Researcher: The target is bacterial GTP cyclohydrolase 1: MTRTPQPSNFPEGPMPDSHRGETTSGEQNMEQLERAFELLIEGLGLDRSDSHLQDTPRRAAEAWAKELCAGLNGPQFRLTTFPVESEADSSMVALQQIPVKSICAHHLLPILGWATVAYVPNGQLCGLSKLSRVVDHFARRPQVQERLTNQIADFLQTGLHPQGVAVQVKASHMCMELRGVNHTGLMTTSTLRGVFLEDTTLREEFMQLANNGK

The starting nanobody, numbered sequentially along its chain, is: QVQLQESGGGLVQAGGSLRLSCTTSGRTSSIWELSWFRQAPGEEREFVGAIYPNYGATDYADSVKGRFTISRDNAKNTFYLQMNSLKTEDTAVYYCAAIVRGSSRYLYFQIYWGQGTQVTVSS

Computed backbone of the complex, before any changes:
Amino acid sequence: MTRTPQPSNFPEGPMPDSHRGETTSGEQNMEQLERAFELLIEGLGLDRSDSHLQDTPRRAAEAWAKELCAGLNGPQFRLTTFPVESEADSSMVALQQIPVKSICAHHLLPILGWATVAYVPNGQLCGLSKLSRVVDHFARRPQVQERLTNQIADFLQTGLHPQGVAVQVKASHMCMELRGVNHTGLMTTSTLRGVFLEDTTLREEFMQLANNGK
Amino acid sequence: QVQLQESGGGLVQAGGSLRLSCTTSGRTSSIWELSWFRQAPGEEREFVGAIYPNYGATDYADSVKGRFTISRDNAKNTFYLQMNSLKTEDTAVYYCAAIVRGSSRYLYFQIYWGQGTQVTVSS
């Protein structure tokens, strides 16, 4: 028996972000981001006459808006699906070594690692490049690694209605490597649904893919 | 084991057209998805579009919809990216990728990448 995701901040329809629901234009957001990095430089007591810092607010704002938090902008992409040609097909579909490039919601420091994503079809297949794009969509924003892992699984569950979903994220958290604790280990989070909870052989195969794919 | 080689890159003026080719070799019958990605200087690699050989379906990034078209020539083991109405923002190294299906019950997929071809769109 698979566990239905609890109703949360991520229902079927668009999930309002308290800021995103009131956001106006991307140009206004860029001005605010630029000013924030100006204030960061000033607050640290740094001198903008340093040629390496003169354009830093603009460059940092662009990197944050267009790359690090790209998942907050742009349209919701859809899973393109295809019918399975064989009724008996219960093969796992998996993609490993998907880059995870995220930001810790608590300190806005990097979370860097890899994801392995798998599902067992129930009549529908999707393109594998879509799996990596789903990971990017949820990773490229301020995140908590357990939430990221569950959001990927929820999206695939809703879009494919599979017999099961499995997602594992293994990542380094720079807030642990660069601050106080100075820990360099990988944090592993996994979400297993449906047949991945029920079929030990399938679950073990998934874990082998996730661990061997690094 | 799939090898990929891109070709057809070059310099083109804005508004122009260019066709990229990706020639595949090796275990090409196992290819599930053929896709194009691009990477501009100082930016990360981004998805451009894909074709799914067994279904004939295509998918495109919003930034290129209506301007770019992916097609395939099975006899030549080659797929193409036709780029029309090019913009300076389309300047990048373009990579093709093949996603290859494994065998048997516990299948998994692996991505193979080409070396890339430069496209430069001048104003």

Modeller: All structures and binding effects discussed here are computed, not measured.

Researcher: What do Tyr52Ile in CDR2 and Ile99Phe in CDR3 do together?

Modeller: They are predicted to improve binding greatly, making this the working design. Ile52 keeps tyrosine's contact with target Phe82 but loses Gly127, while Phe99 reaches target Ser129 as well as Leu128. The ring may fill that space better, but the nanobody also shifts, and this variant cannot separate the mutations.

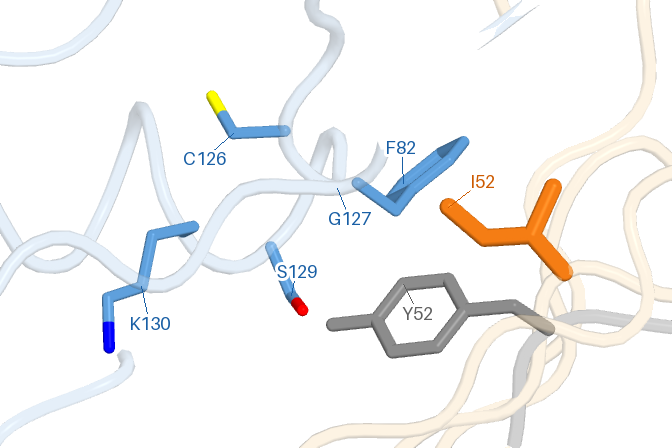
Tyr52Ile, with the old side chain gray, the new one orange, and target residues including Phe82 and Gly127 blue. In every panel, a dashed line is a polar contact in that particular model; the text counts only contacts that most of the models share.

Researcher: What about Asn54Lys in CDR2?

Modeller: Predicted affinity rises, and the mutation is kept. Asparagine has no stable partner, whereas lysine forms a salt bridge with target Asp89. As the nanobody repositions, its Tyr55 also hydrogen-bonds to that aspartate, so the benefit may be partly indirect.

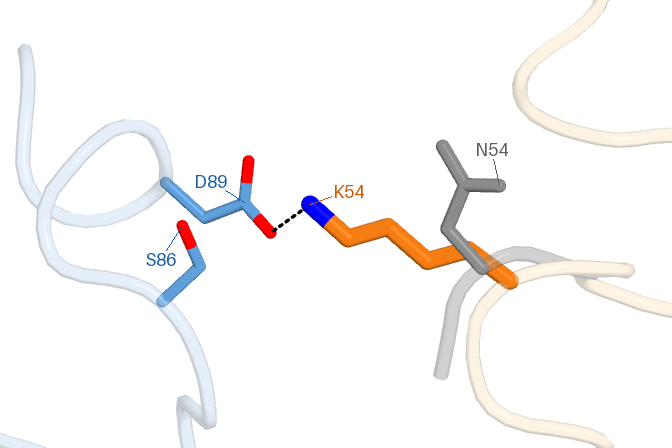
Asn54Lys beside target Ser86 and Asp89.

Researcher: And Ala50Leu with Tyr55Val, both in CDR2?

Modeller: This variant is predicted to bind worse and is set aside. Ala50 only grazes target Ser129, while leucine meets Phe82 and Lys130. Valine, however, gives up tyrosine's packing against target Phe82, Val84, Glu85 and Leu125, and its hydrogen bonds to Asp89 and the Glu85 backbone. Those losses probably outweigh the gain.

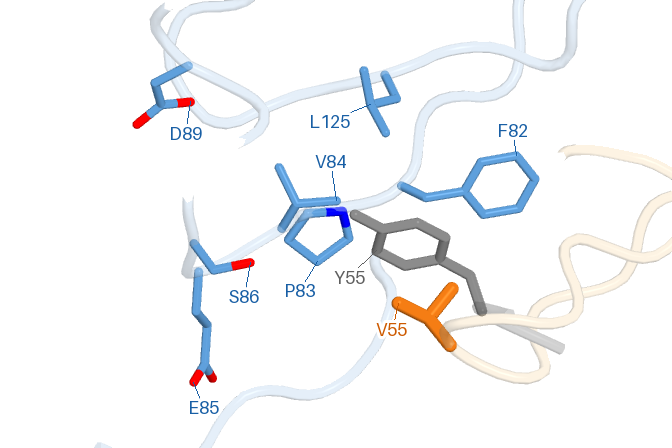
Tyr55Val near target Phe82, Val84, Glu85 and Asp89.

Researcher: How does Tyr55Glu fare with Tyr108His in CDR3?

Modeller: Predicted affinity falls sharply, so both tyrosines stay. Glu55 puts a negative charge beside target Glu85, where repulsion is likely. His108 still touches target Leu209 but loses Met92 and the hydrogen bond to Glu205. Either mutation could contribute.

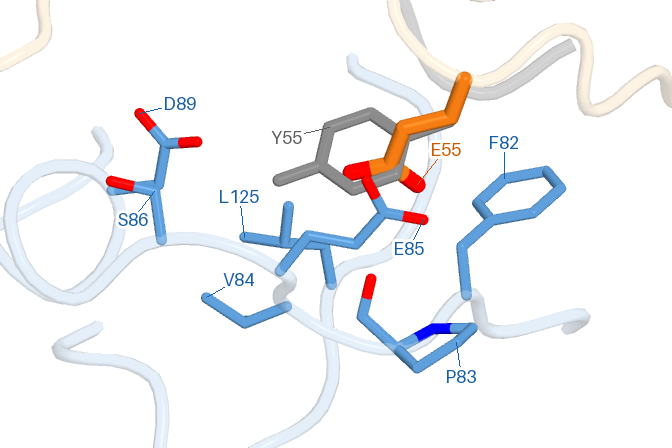
Tyr55Glu near target Phe82, Glu85 and Asp89.

Researcher: What does Phe99Thr do?

Modeller: It is expected to hurt badly and is not kept. In the working design, Phe99 lies against target Leu95, Leu128 and Ser129. Threonine reaches only Leu128, suggesting that it covers this largely nonpolar patch poorly. The links from binder Lys54 and Tyr55 to target Asp89 also disappear.

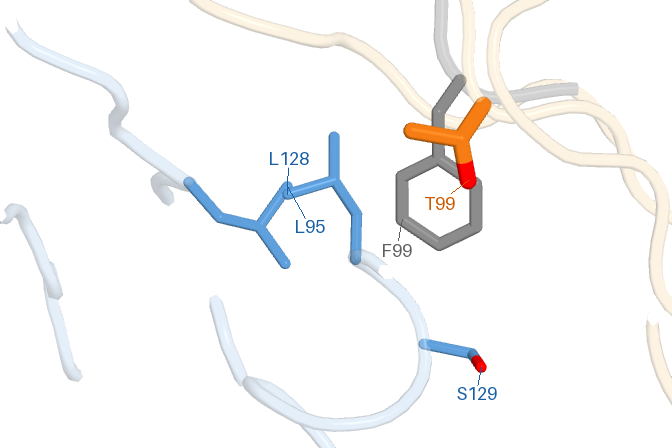
Phe99Thr with target Leu95, Leu128 and Ser129.

Researcher: And Phe99Leu?

Modeller: It is predicted to bind far worse, so Phe99 remains. The nanobody cannot be placed reliably on the target, leaving no contacts to interpret. Being hydrophobic is apparently not enough here.

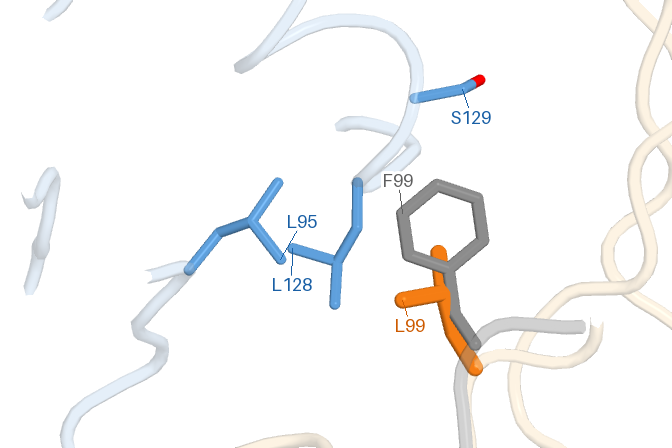
Phe99Leu with target Leu95, Leu128 and Ser129.

Researcher: What about Phe99His?

Modeller: Predicted binding is about the same, and the working design stands. Like threonine, histidine contacts only target Leu128, so contacts do not explain their different outcomes. The flat aromatic ring it shares with phenylalanine may be what matters.

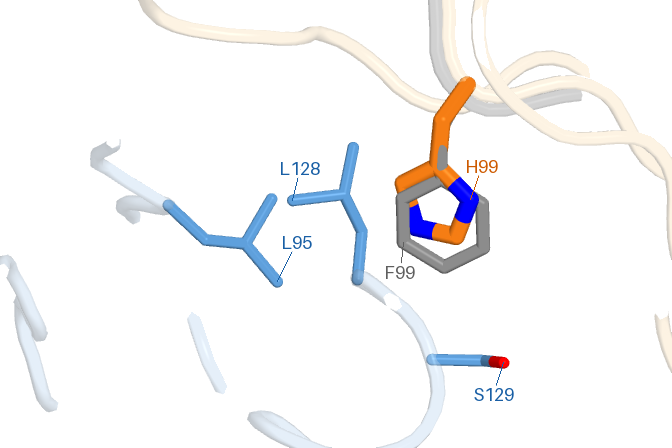
Phe99His with target Leu95, Leu128 and Ser129.

Researcher: What happens with Tyr55Arg and Tyr108Val?

Modeller: The pair is predicted to improve binding, and both join the working design. Arg55 retains packing against target Phe82, hydrogen-bonds to the Pro83 backbone and forms salt bridges with Glu85 and Asp89, although binder Lys54 loses its own bridge. A positive charge seems well suited to this acidic patch.

Val108 keeps target Leu209 and trades Met92 and Glu205 for Gln96. That glutamine also gains a backbone hydrogen bond with binder Phe109 and a hydrogen bond with binder Gln110. Neither mutation can take sole credit.

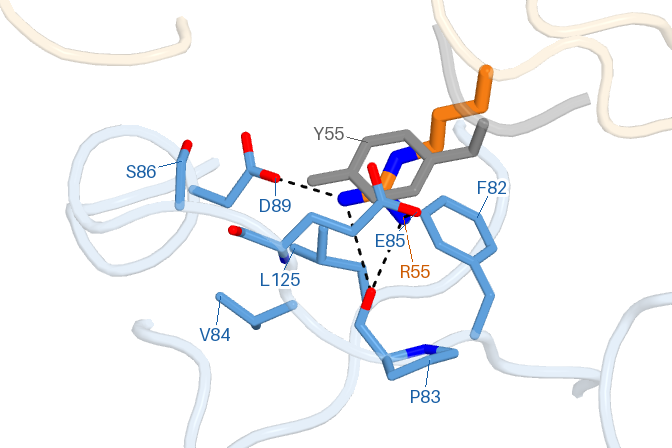
Tyr55Arg among target Phe82, Pro83, Glu85 and Asp89.

Researcher: How about Ile52Val with Leu107Ile in CDR3?

Modeller: Together they are predicted to impair binding severely, and both are dropped. Val52 still meets target Phe82. Ile107 preserves backbone hydrogen bonds with target Met92 and Ala94, but rests against Ser91 instead of Asp89 and Val93. Binder Phe109 loses its backbone bond to target Gln96. Branching near the backbone may fit poorly at 107, though the smaller Val52 could matter too.

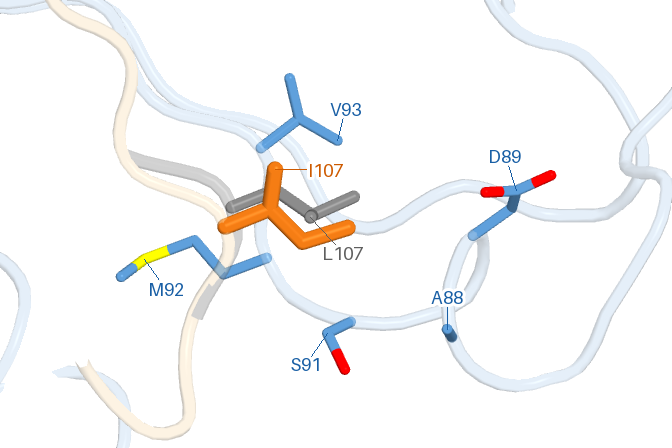
Leu107Ile near target Asp89, Ser91, Met92 and Val93.

Researcher: And Asp59Leu in CDR2 with Ile111Phe in CDR3?

Modeller: Predicted affinity falls steeply, so neither is adopted. Leu59 cannot make aspartate's salt bridge with target Lys130 and merely brushes Thr80. Phe111 extends beyond target Leu95 to Ile98 and Pro99, but the binder's framework Glu44 loses its bridge to target Arg140. The added packing apparently fails to offset the lost charge pairing.

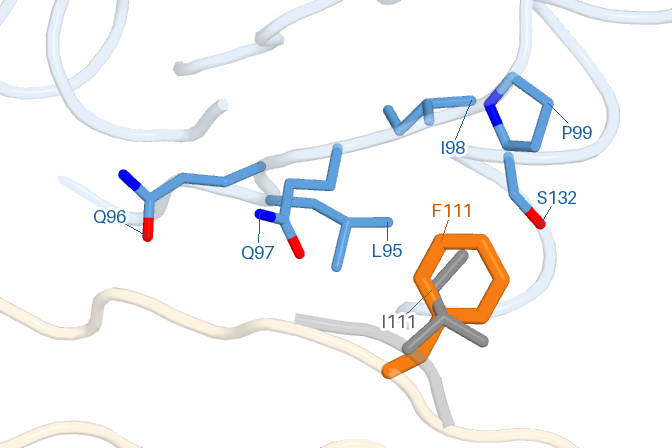
Ile111Phe beside target Leu95, Ile98 and Pro99.

Researcher: What does Leu107Ala do alone?

Modeller: It is predicted to bind much worse, and leucine stays. Alanine keeps the backbone bonds and contact with target Val93, but no longer reaches Asp89. Binder residues 108 to 110 also lose their hold on target Gln96, suggesting that leucine's bulk helps seat this stretch of CDR3.

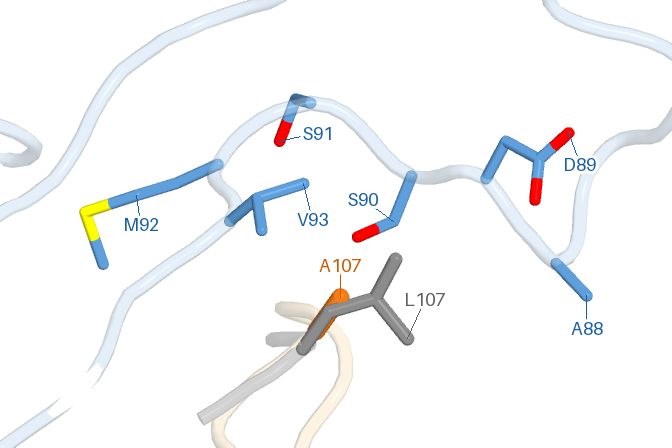
Leu107Ala near target Asp89, Met92 and Val93.

Researcher: What about Arg55Lys?

Modeller: Predicted affinity barely moves, and Arg55 is retained. Lysine still lies against target Phe82 and pairs with Glu85, while losing the bonds to Pro83 and Asp89. A long, positive side chain seems sufficient.

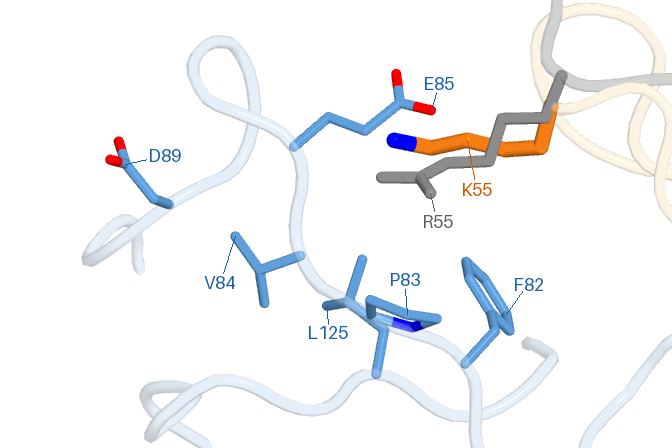
Arg55Lys among target Phe82, Pro83, Glu85 and Asp89.

Researcher: How does Tyr106Pro in CDR3 fare?

Modeller: It is expected to hurt greatly and is discarded. Tyrosine covers target Met92, Leu202 and Glu205, whereas proline makes no lasting contact. Besides removing that broad surface, proline may constrain the loop unfavorably.

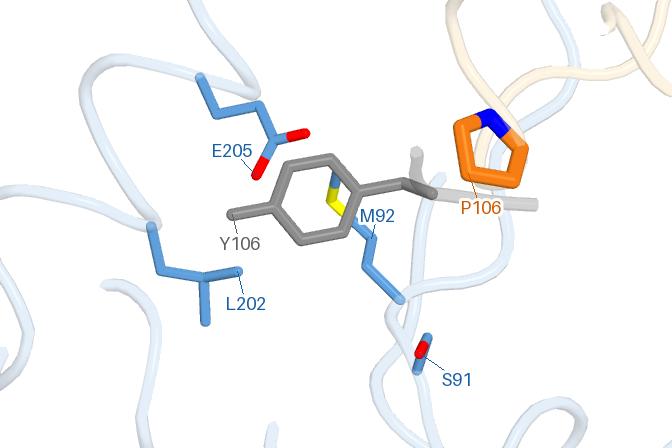
Tyr106Pro near target Met92, Leu202 and Glu205.

Researcher: And Ile52Phe?

Modeller: It is predicted to bind about as well, so Ile52 stays. Both side chains touch target Phe82, and phenylalanine adds Gly127, while binder Glu44 loses packing against target Arg140. The position appears to accept either hydrophobic shape.

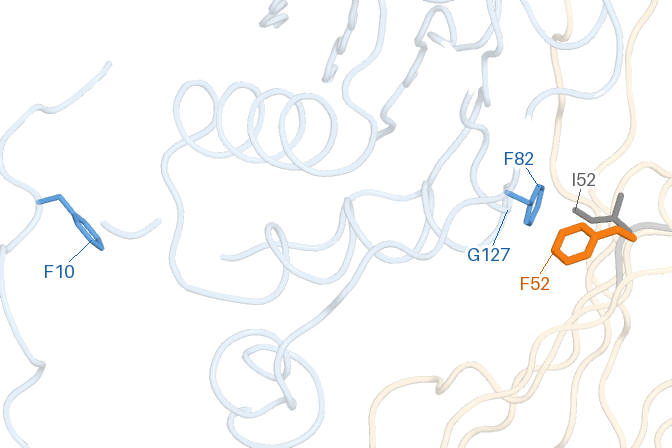
Ile52Phe beside target Phe10, Phe82 and Gly127.

Researcher: What comes of Phe99Met with Tyr106Val?

Modeller: This variant is predicted to bind far worse and is not carried forward. Met99 keeps target Leu128 and Ser129 but loses Leu95. Val106 only skims target Met92, Glu205 and Leu209. The nanobody shifts, and its Phe109 loses the backbone bond to target Ala94. Removing either ring could be responsible.

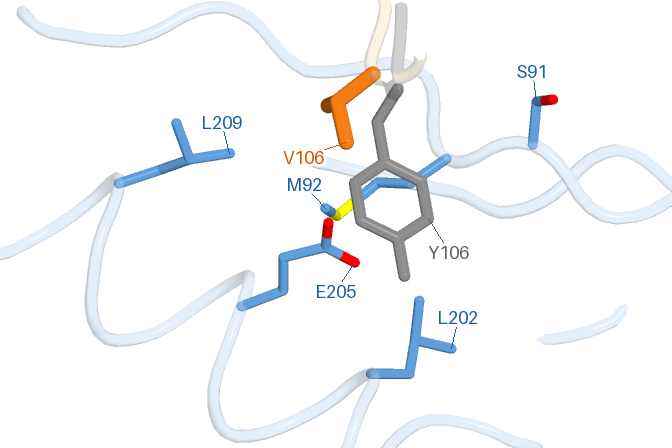
Tyr106Val near target Met92, Leu202, Glu205 and Leu209.

Researcher: What about Ala57Gly in CDR2 with Phe99Asn?

Modeller: They are predicted to impair binding strongly, leaving the working design unchanged. Neither residue at 57 holds a stable target contact. Asn99 retains only target Leu128, and binder Val108 and Phe109 lose contacts with target Gln96. Losing the ring is a plausible cause, although glycine could also loosen CDR2.

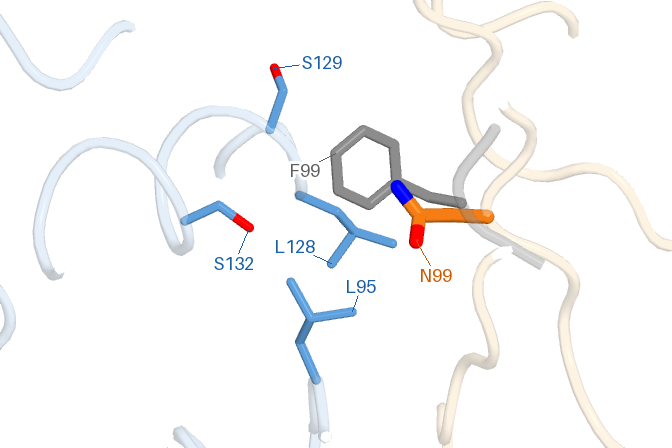
Phe99Asn with target Leu95, Leu128, Ser129 and Ser132.

Researcher: And Phe99Tyr?

Modeller: Predicted affinity is essentially unchanged, so Phe99 stays. Tyrosine preserves packing against target Leu95, Leu128 and Ser129 and adds a hydrogen bond to Ser132. That bond brings no evident benefit, consistent with the ring being the important feature.

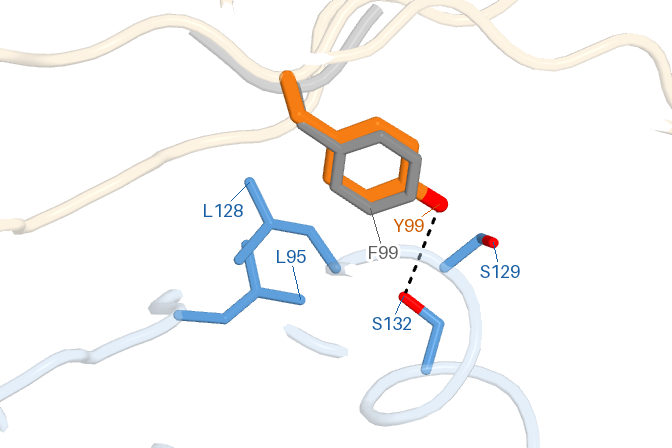
Phe99Tyr with target Leu95, Leu128, Ser129 and Ser132.

Researcher: Which design is best overall?

Modeller: The one carrying Tyr52Ile, Asn54Lys, Tyr55Arg, Ile99Phe and Tyr108Val. It is predicted to bind far better than the start, with a confidently modelled interface.

Its sequence is: QVQLQESGGGLVQAGGSLRLSCTTSGRTSSIWELSWFRQAPGEEREFVGAIIPKRGATDYADSVKGRFTISRDNAKNTFYLQMNSLKTEDTAVYYCAAFVRGSSRYLVFQIYWGQGTQVTVSS

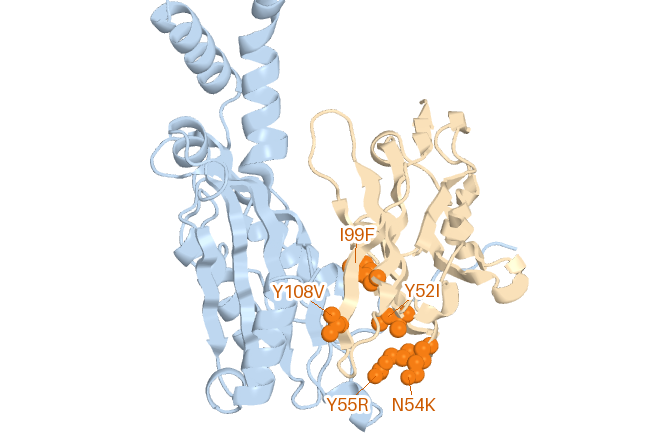
The final complex, with the target pale blue, the binder pale orange, and side chains that differ from the start as orange spheres.

Researcher: What does this target want from a binder?

Modeller: In CDR3, the predictions favor an aromatic ring at 99 against target Leu128, with phenylalanine, tyrosine and histidine performing alike. They also favor a broad tyrosine at 106 and leucine at 107, with the backbone of binder residues 107 and 109 bonded along target Met92, Ala94 and Gln96.

In CDR2, they favor isoleucine or phenylalanine at 52 against target Phe82, and arginine or lysine at 55 facing target Glu85, at least alongside binder Val108. Acidic binder residues 59 and 44 pair with target Lys130 and Arg140 and look worth keeping, though neither is tested alone.

The predictions argue against threonine or leucine at 99, proline at 106 and alanine at 107. Less certainly, because the evidence comes from paired mutations, they also disfavor a short or acidic side chain at 55.